# Redesigning a minibinder for a heme NO-binding domain protein

The target was the heme NO-binding domain-containing protein from Lewinella sp. W8.

Target sequence: MFSFVVRTAQNMKGIVFTEFLDMVEREFGEITVEEVIDGAEVPSGGAYTAVGSYPASEMVQLVSTLSKHQQIPVSTLLEKFGHSLFLGLHRNYPHFFESGDLFEFLASIHTYIHVEVKKLYRDAELPSLVVLDHQPNRLVLLYESPRKMADLARGLLQASIDHYPEQEVQLEEEWLDDTGGKVQFTLIR

Starting minibinder: NNDGDGSEEARRAMFEAMKENLEDLLELVEELAEEEGISVDDPEVKEMKQELVDLMIVEYLRYAFQ

Co-folded model of the target and the binder:
Amino acid sequence: MFSFVVRTAQNMKGIVFTEFLDMVEREFGEITVEEVIDGAEVPSGGAYTAVGSYPASEMVQLVSTLSKHQQIPVSTLLEKFGHSLFLGLHRNYPHFFESGDLFEFLASIHTYIHVEVKKLYRDAELPSLVVLDHQPNRLVLLYESPRKMADLARGLLQASIDHYPEQEVQLEEEWLDDTGGKVQFTLIR
Amino acid sequence: NNDGDGSEEARRAMFEAMKENLEDLLELVEELAEEEGISVDDPEVKEMKQELVDLMIVEYLRYAFQ
């Protein structure tokens, strides 16, 4: 007799399920939501509430069913779903404007993220954002990553500068290789 | 800390919520791989996990830099 690897009985918060079905409705329409729920044959019958808790196996069946139904790879669906989950939190967690110094904020946030993400996924490849110079009027950051996300880093840095227009910060960049995997950002005010 | 300013507290609360979602998504990736008979050490599985990490970081920074 063959035994599957025993799945740990893990639950997910109901909000994960409601966000998934909301994403399916937005991307594929209400009819697809109904067809995925029916096809997945989940014990809940698709009656999720945000405050509930439900087996992770139901999410597996919903994702697998949607993948087959739409002929979209699971990896593509998980990327869409992850984006929806993380972006959805912006709506539920009000933001207060940062009142401190922009350079202190930028210099400190990389280390915080790096430490906390490694606790969840030790093998994560995180971009290196090294503070090369930190003066009241000048911050120099060395961005280094094999994933070549320098354009995104530039966009985020510029957005943060735009949020603090009174500090009159200018952003300069120097690509240290031809691929964008190593870029020096200089913030000057 | 920012006395009288809730921005750091809001960033911390948001990050903790994102960490919970990331943990659930990473487990979902492994369970979906297992359903397909794919090793969790498979390069495609590792790349999918890495893409979710990248997405979480990007969306957190968008929140933090608003």
């Amino acid at each position: 007799m063959f035994s599957f690897v025993v799945r740990t009985a893990q639950n997910m918060k109901g909000i994960v399920f409601t966000e998934f079905l909301d994403m399916v409705e937005r991307e594929f329409g209400e009819i697809t939501v109904e067809e995925v729920i029916d096809g997945a044959e989940v014990p809940s019958g698709g009656a999720y509430t945000a405050v509930g808790s439900y087996p992770a196996s139901e999410m597996v069946q919903l994702v697998s069913t949607l993948s087959k139904h739409q002929q979209i790879p699971v990896s593509t669906l998980l990327e869409k779903f992850g984006h929806s989950l993380f972006l959805g939190l912006h709506r539920n967690y009000p933001h207060f404007f940062e009142s401190g110094d922009l350079f202190e904020f930028l210099a400190s946030i990389h280390t915080y993220i790096h430490v906390e993400v490694k606790k969840l996924y030790r093998d994560a490849e995180l971009p290196s954002l090294v503070v090369l110079d930190h003066q009241p009027n000048r911050l120099v950051l060395l961005y280094e990553s094999p994933r070549k996300m320098a354009d995104l880093a530039r966009g985020l840095l510029q957005a943060s500068i735009d949020h603090y227009p009174e500090q009159e910060v200018q952003l300069e960049e120097e690509w240290l290789d031809d691929t964008g995997g190593k870029v020096q950002f200089t913030l000057i005010r | 800390n920012n006395d009288g300013d809730g921005s750091e507290e809001a960033r911390r609360a948001m990050f903790e919520a994102m960490k919970e979602n990331l943990e659930d998504l990473l487990e979902l990736v492994e369970e979906l791989a297992e359903e397909e008979g794919i090793s969790v050490d498979d390069p495609e599985v590792k790349e999918m996990k890495q893409e979710l990490v990248d997405l979480m970081i990007v969306e957190y920074l968008r929140y933090a830099f608003q």

Every structure and change in binding described here was predicted, not measured.

Variant 1. M56I was predicted to be detrimental to binding compared with the starting design, which served as the reference. Both side chains, in the binder's second helix, rested against target F86, but binder M48 lost touch with target L78, and binder L61 with target I113. Branched isoleucine may have fitted less easily than flexible methionine. M56 stayed.

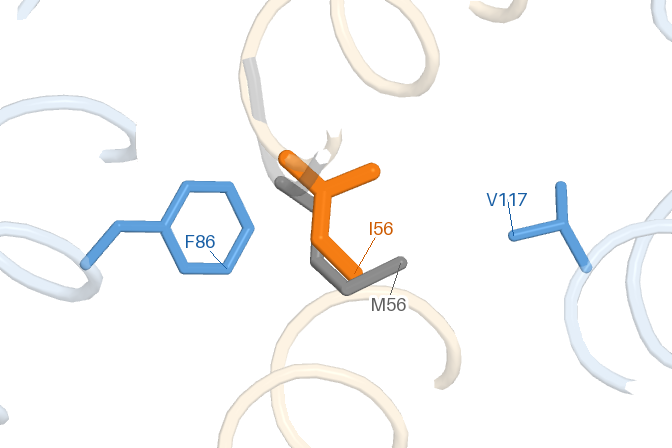
M56I beside target F86 and V117, with the old side chain in gray, the new one in orange and target residues in blue. The close-ups each come from a single predicted structure, whose polar contacts are dashed; the text follows the consensus of the predictions, so the two can differ.

Variant 2. With E23D, modelled engagement of the target remained about the same. Glutamate and aspartate both lay against target L120 from the binder's first helix, suggesting that this contact did not need the longer side chain. The replacement was not kept.

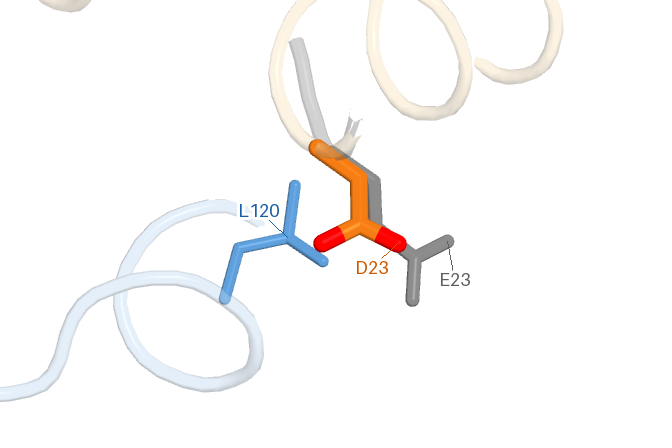
E23D next to target L120.

Variant 3. With E20D+L32H+E59D introduced, predicted affinity fell sharply, and the reference stood. Binder E20 had formed a salt bridge with target K13, while binder L32 had nestled among target V60, V63, V74 and L78. Binder E59 had hydrogen-bonded to target H83 and H90. The variant could not be placed reliably on the target, so its contacts were unknown. Shorter acids might have fallen short of their partners, and polar histidine might have suited the greasy patch poorly, but no single replacement could be blamed.

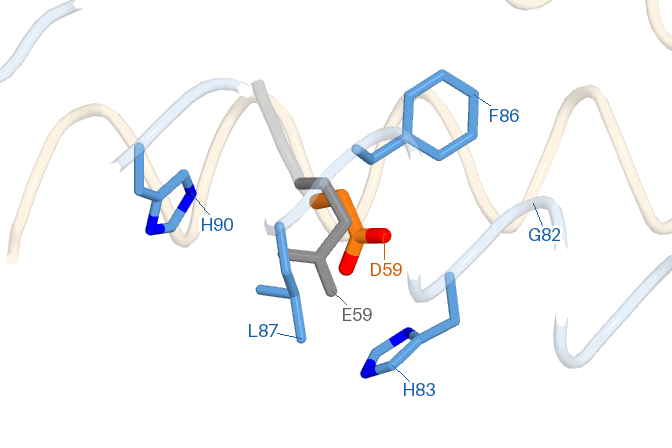
E59D among target G82, H83, F86, L87 and H90.

Variant 4. Introducing N2D was expected to leave binding much as it was. Neither asparagine nor aspartate made lasting contact with the target from the start of the first helix, which probably explained why the added charge mattered little. The reference kept N2.

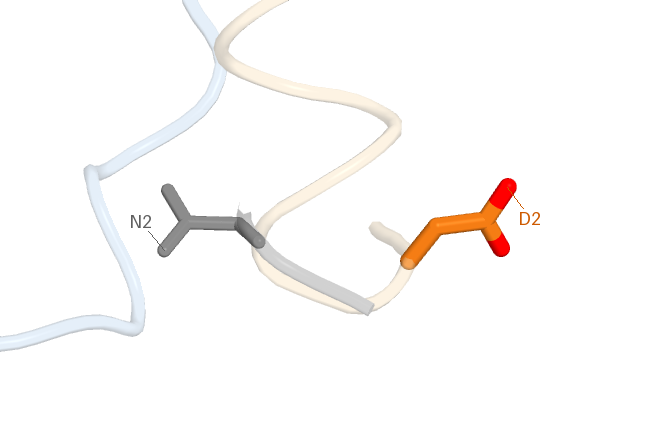
N2D with the old binder overlaid on the new pose and no target residue near enough to draw.

Variant 5. L26V probably made a worse binder, according to the prediction. Leucine had reached from the first helix to target Y121, whereas valine found no stable partner. The shorter side chain apparently gave up useful contact with the aromatic ring, and it was discarded.

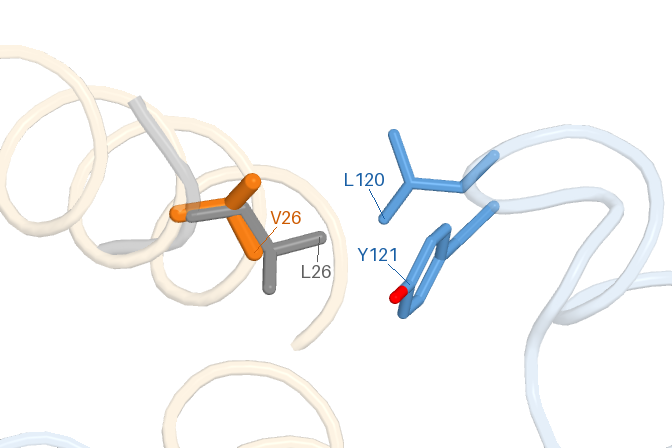
L26V near target L120 and Y121.

Variant 6. For computed binding, F65W was detrimental. Near the end of the second helix, phenylalanine had fitted among target F105, L106, L156 and S160. Tryptophan kept target F105 and L156, traded the others for A159, and gained a backbone hydrogen bond to target H163 as binder Q66 lost its own. The larger ring may have been too bulky to sit the same way, so F65 remained.

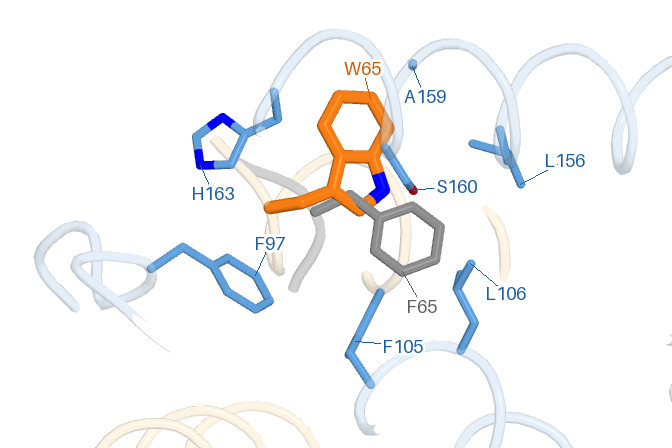
F65W surrounded by target F97, F105, L106, L156, A159, S160 and H163.

Variant 7. Predicted engagement of the target by the L55Y variant waned. Leucine in the second helix had touched target E79, H83 and F86. Tyrosine added a hydrogen bond to target E79 but lost H83. The new bond may not have repaid the cost of accommodating a rigid ring, and the reference was unchanged.

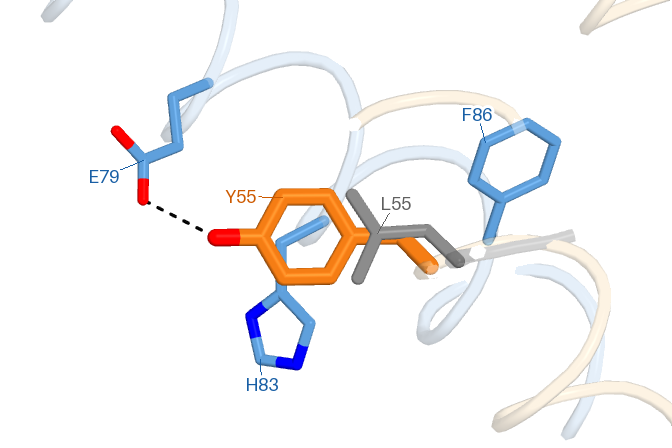
L55Y with target E79, H83 and F86.

Variant 8. With Y63M in place, computed affinity dropped steeply. Late in the second helix, tyrosine had pressed against target H90, Y93 and H95 and hydrogen-bonded to the backbone of target P94. Methionine, with neither ring nor hydroxyl, retained only the H90 contact. Losing this hold on the target loop was the likely cause, and Y63 was retained.

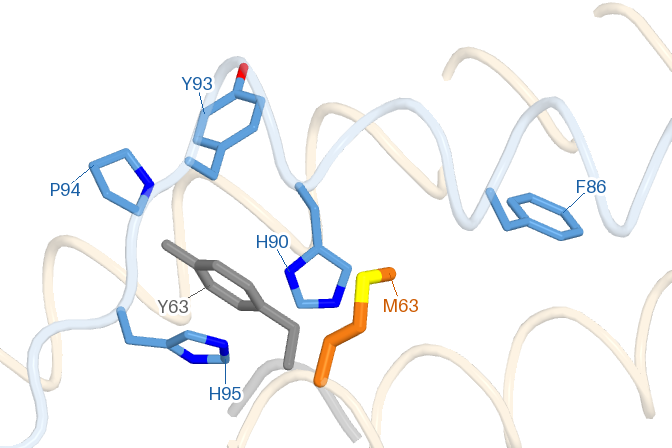
Y63M alongside target F86, H90, Y93, P94 and H95.

Variant 9. Putting M18W into the binder was expected to weaken binding. Methionine in the first helix had met target F86 and L89, while tryptophan met L89 and V117. Nearby, binder R11 parted from target F105, and binder M14 from target H90. Although other contacts formed, the bulky ring may have shifted the helix unfavorably. It was not adopted.

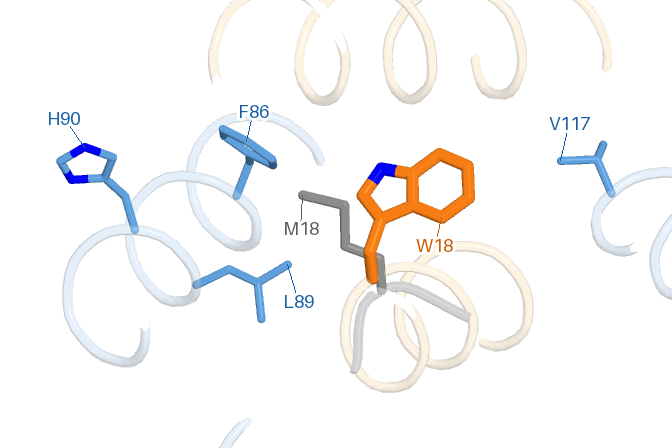
M18W amid target F86, L89, H90 and V117.

Variant 10. Y60M was modelled as a far worse binder and was set aside. Tyrosine in the second helix had covered target I109 and I113, whereas methionine touched target Y112 and I113. Binder F15 and L61 both lost contact with target I113 as well. The broad ring plausibly helped organize a hydrophobic cluster involving both binder helices.

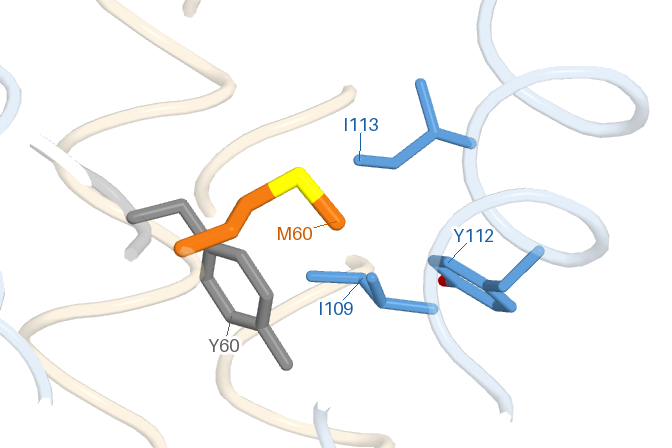
Y60M with target I109, Y112 and I113.

Variant 11. A64V was predicted to benefit binding, and this variant became the reference. Alanine, late in the second helix, had only grazed target H95, F105 and I109. Valine settled against target F96 and F105, and binder S7 gained a hydrogen bond to the backbone of target F97. The extra methyl groups probably filled spare room beside the aromatic rings.

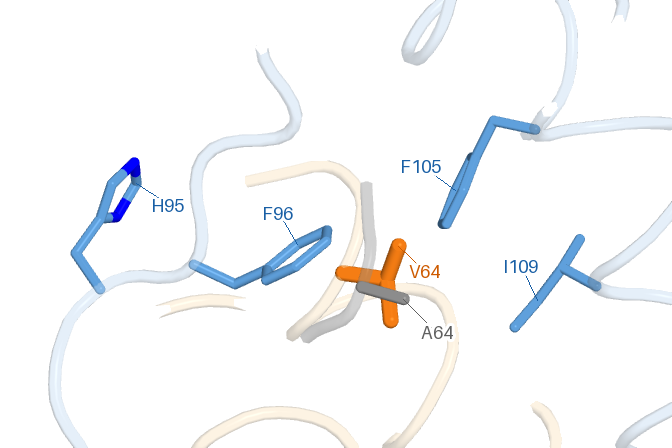
A64V near target H95, F96, F105 and I109.

Variant 12. With E16Q+E34F+Y63L, modelled engagement declined greatly, and the set was dropped. In the first helix, E16Q removed a negative charge near target E116, while E34F exchanged a salt bridge with target R7 for simple packing against it. Binder L63 kept target H90 but lost Y93, F96 and the hydrogen bond to target P94. The echo of Y63M made position 63 a likely contributor, although the effects were not separated.

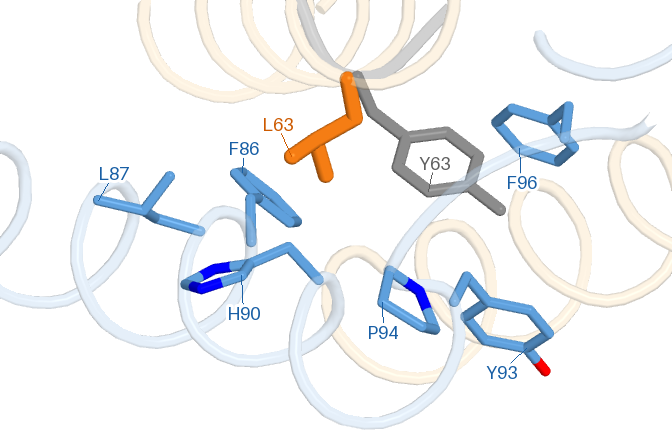
Y63L among target F86, L87, H90, Y93, P94 and F96.

Variant 13. With M18A+K19L+Q50N introduced, predicted affinity rose, and all three joined A64V in the reference. Binder A18 only brushed target F86 and L89, where methionine had made fuller contact. K19L gave up a salt bridge to target E116 but laid leucine against E116 and V117. In the second helix, binder N50 preserved the hydrogen bond to the backbone of target E125 while losing contact with target R147. Less bulk at 18 and more nonpolar surface at 19 may have seated the first helix better, but the gain could be credited only to the set.

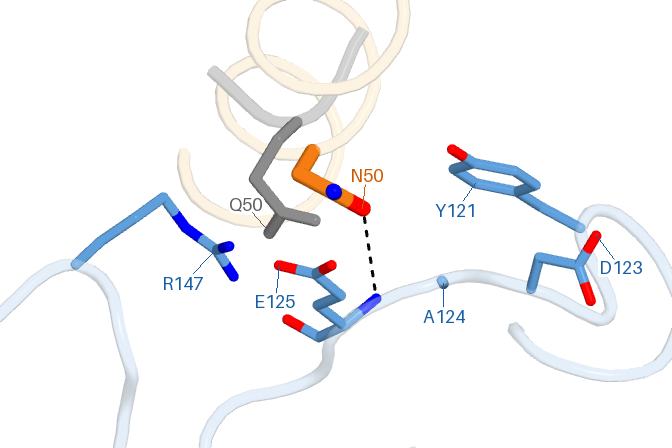
Q50N beside target Y121, D123, A124, E125 and R147.

Variant 14. Adding E31L was expected to improve binding, so it was carried into the reference. Glutamate, late in the first helix, had touched target T8 and V60, whereas leucine touched only V60. A nonpolar side chain presumably suited that valine better than a charged one. Distant contacts around target F96 and E98 also rearranged, leaving the explanation uncertain.

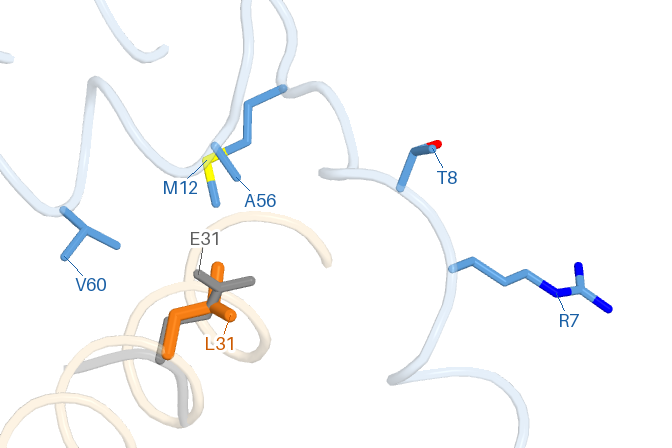
E31L with target R7, T8, M12, A56 and V60.

Variant 15. L55Q was probably a neutral change for predicted binding. In the reference, leucine touched target E79 and F86. Glutamine lay against target G82, H83 and F86 and formed hydrogen bonds with target H83 and the backbone of E79. These may have offset the lost hydrophobic surface, with flexible glutamine fitting where tyrosine had struggled. L55 stayed.

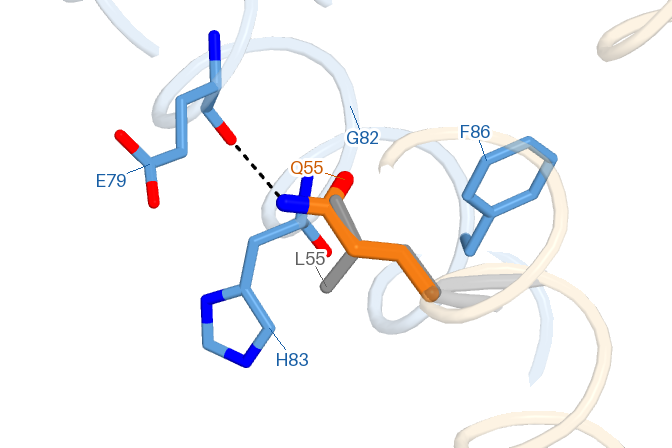
L55Q next to target E79, G82, H83 and F86.

The best design overall was variant 14, carrying M18A+K19L+E31L+Q50N+A64V. It was predicted to bind far better than the starting design, with a confidently modelled interface.

Final sequence: NNDGDGSEEARRAMFEAALENLEDLLELVELLAEEEGISVDDPEVKEMKNELVDLMIVEYLRYVFQ

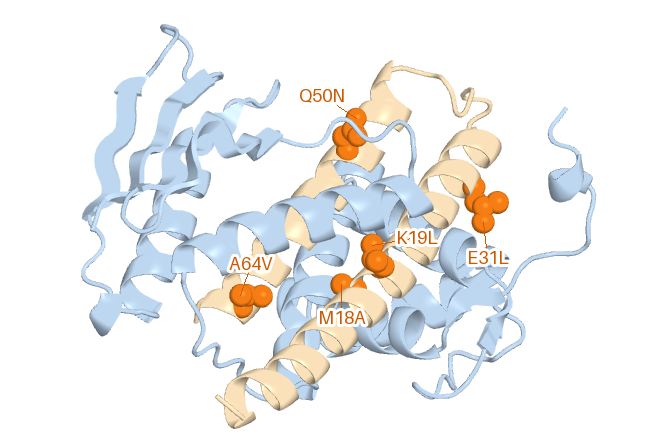
The final complex, with the target in pale blue, the binder in pale orange and side chains that differed from the start as orange spheres.

For this target, the predictions favored a largely hydrophobic face spread over both binder helices. The clearest needs were tyrosine at binder position 60, against target I109 and I113, and tyrosine at 63, against target H90 and the following loop. They also preferred binder F65 in the pocket by target F105 and L106, flexible binder M56 on target F86, and binder L26 reaching target Y121. Modest nonpolar side chains helped at binder positions 64 and 31, and A18, L19 and N50 were favored together. Binder L32 in its hydrophobic patch and binder E59 at target H83 also looked worth preserving, although neither was tested alone.

The predictions argued against large rings at binder positions 18 and 55, a bigger ring at 65, isoleucine at 56, shortening at 26 and, especially, losing the tyrosine at 60 or 63. They tolerated aspartate at 2 and 23 and glutamine at 55, without rewarding them.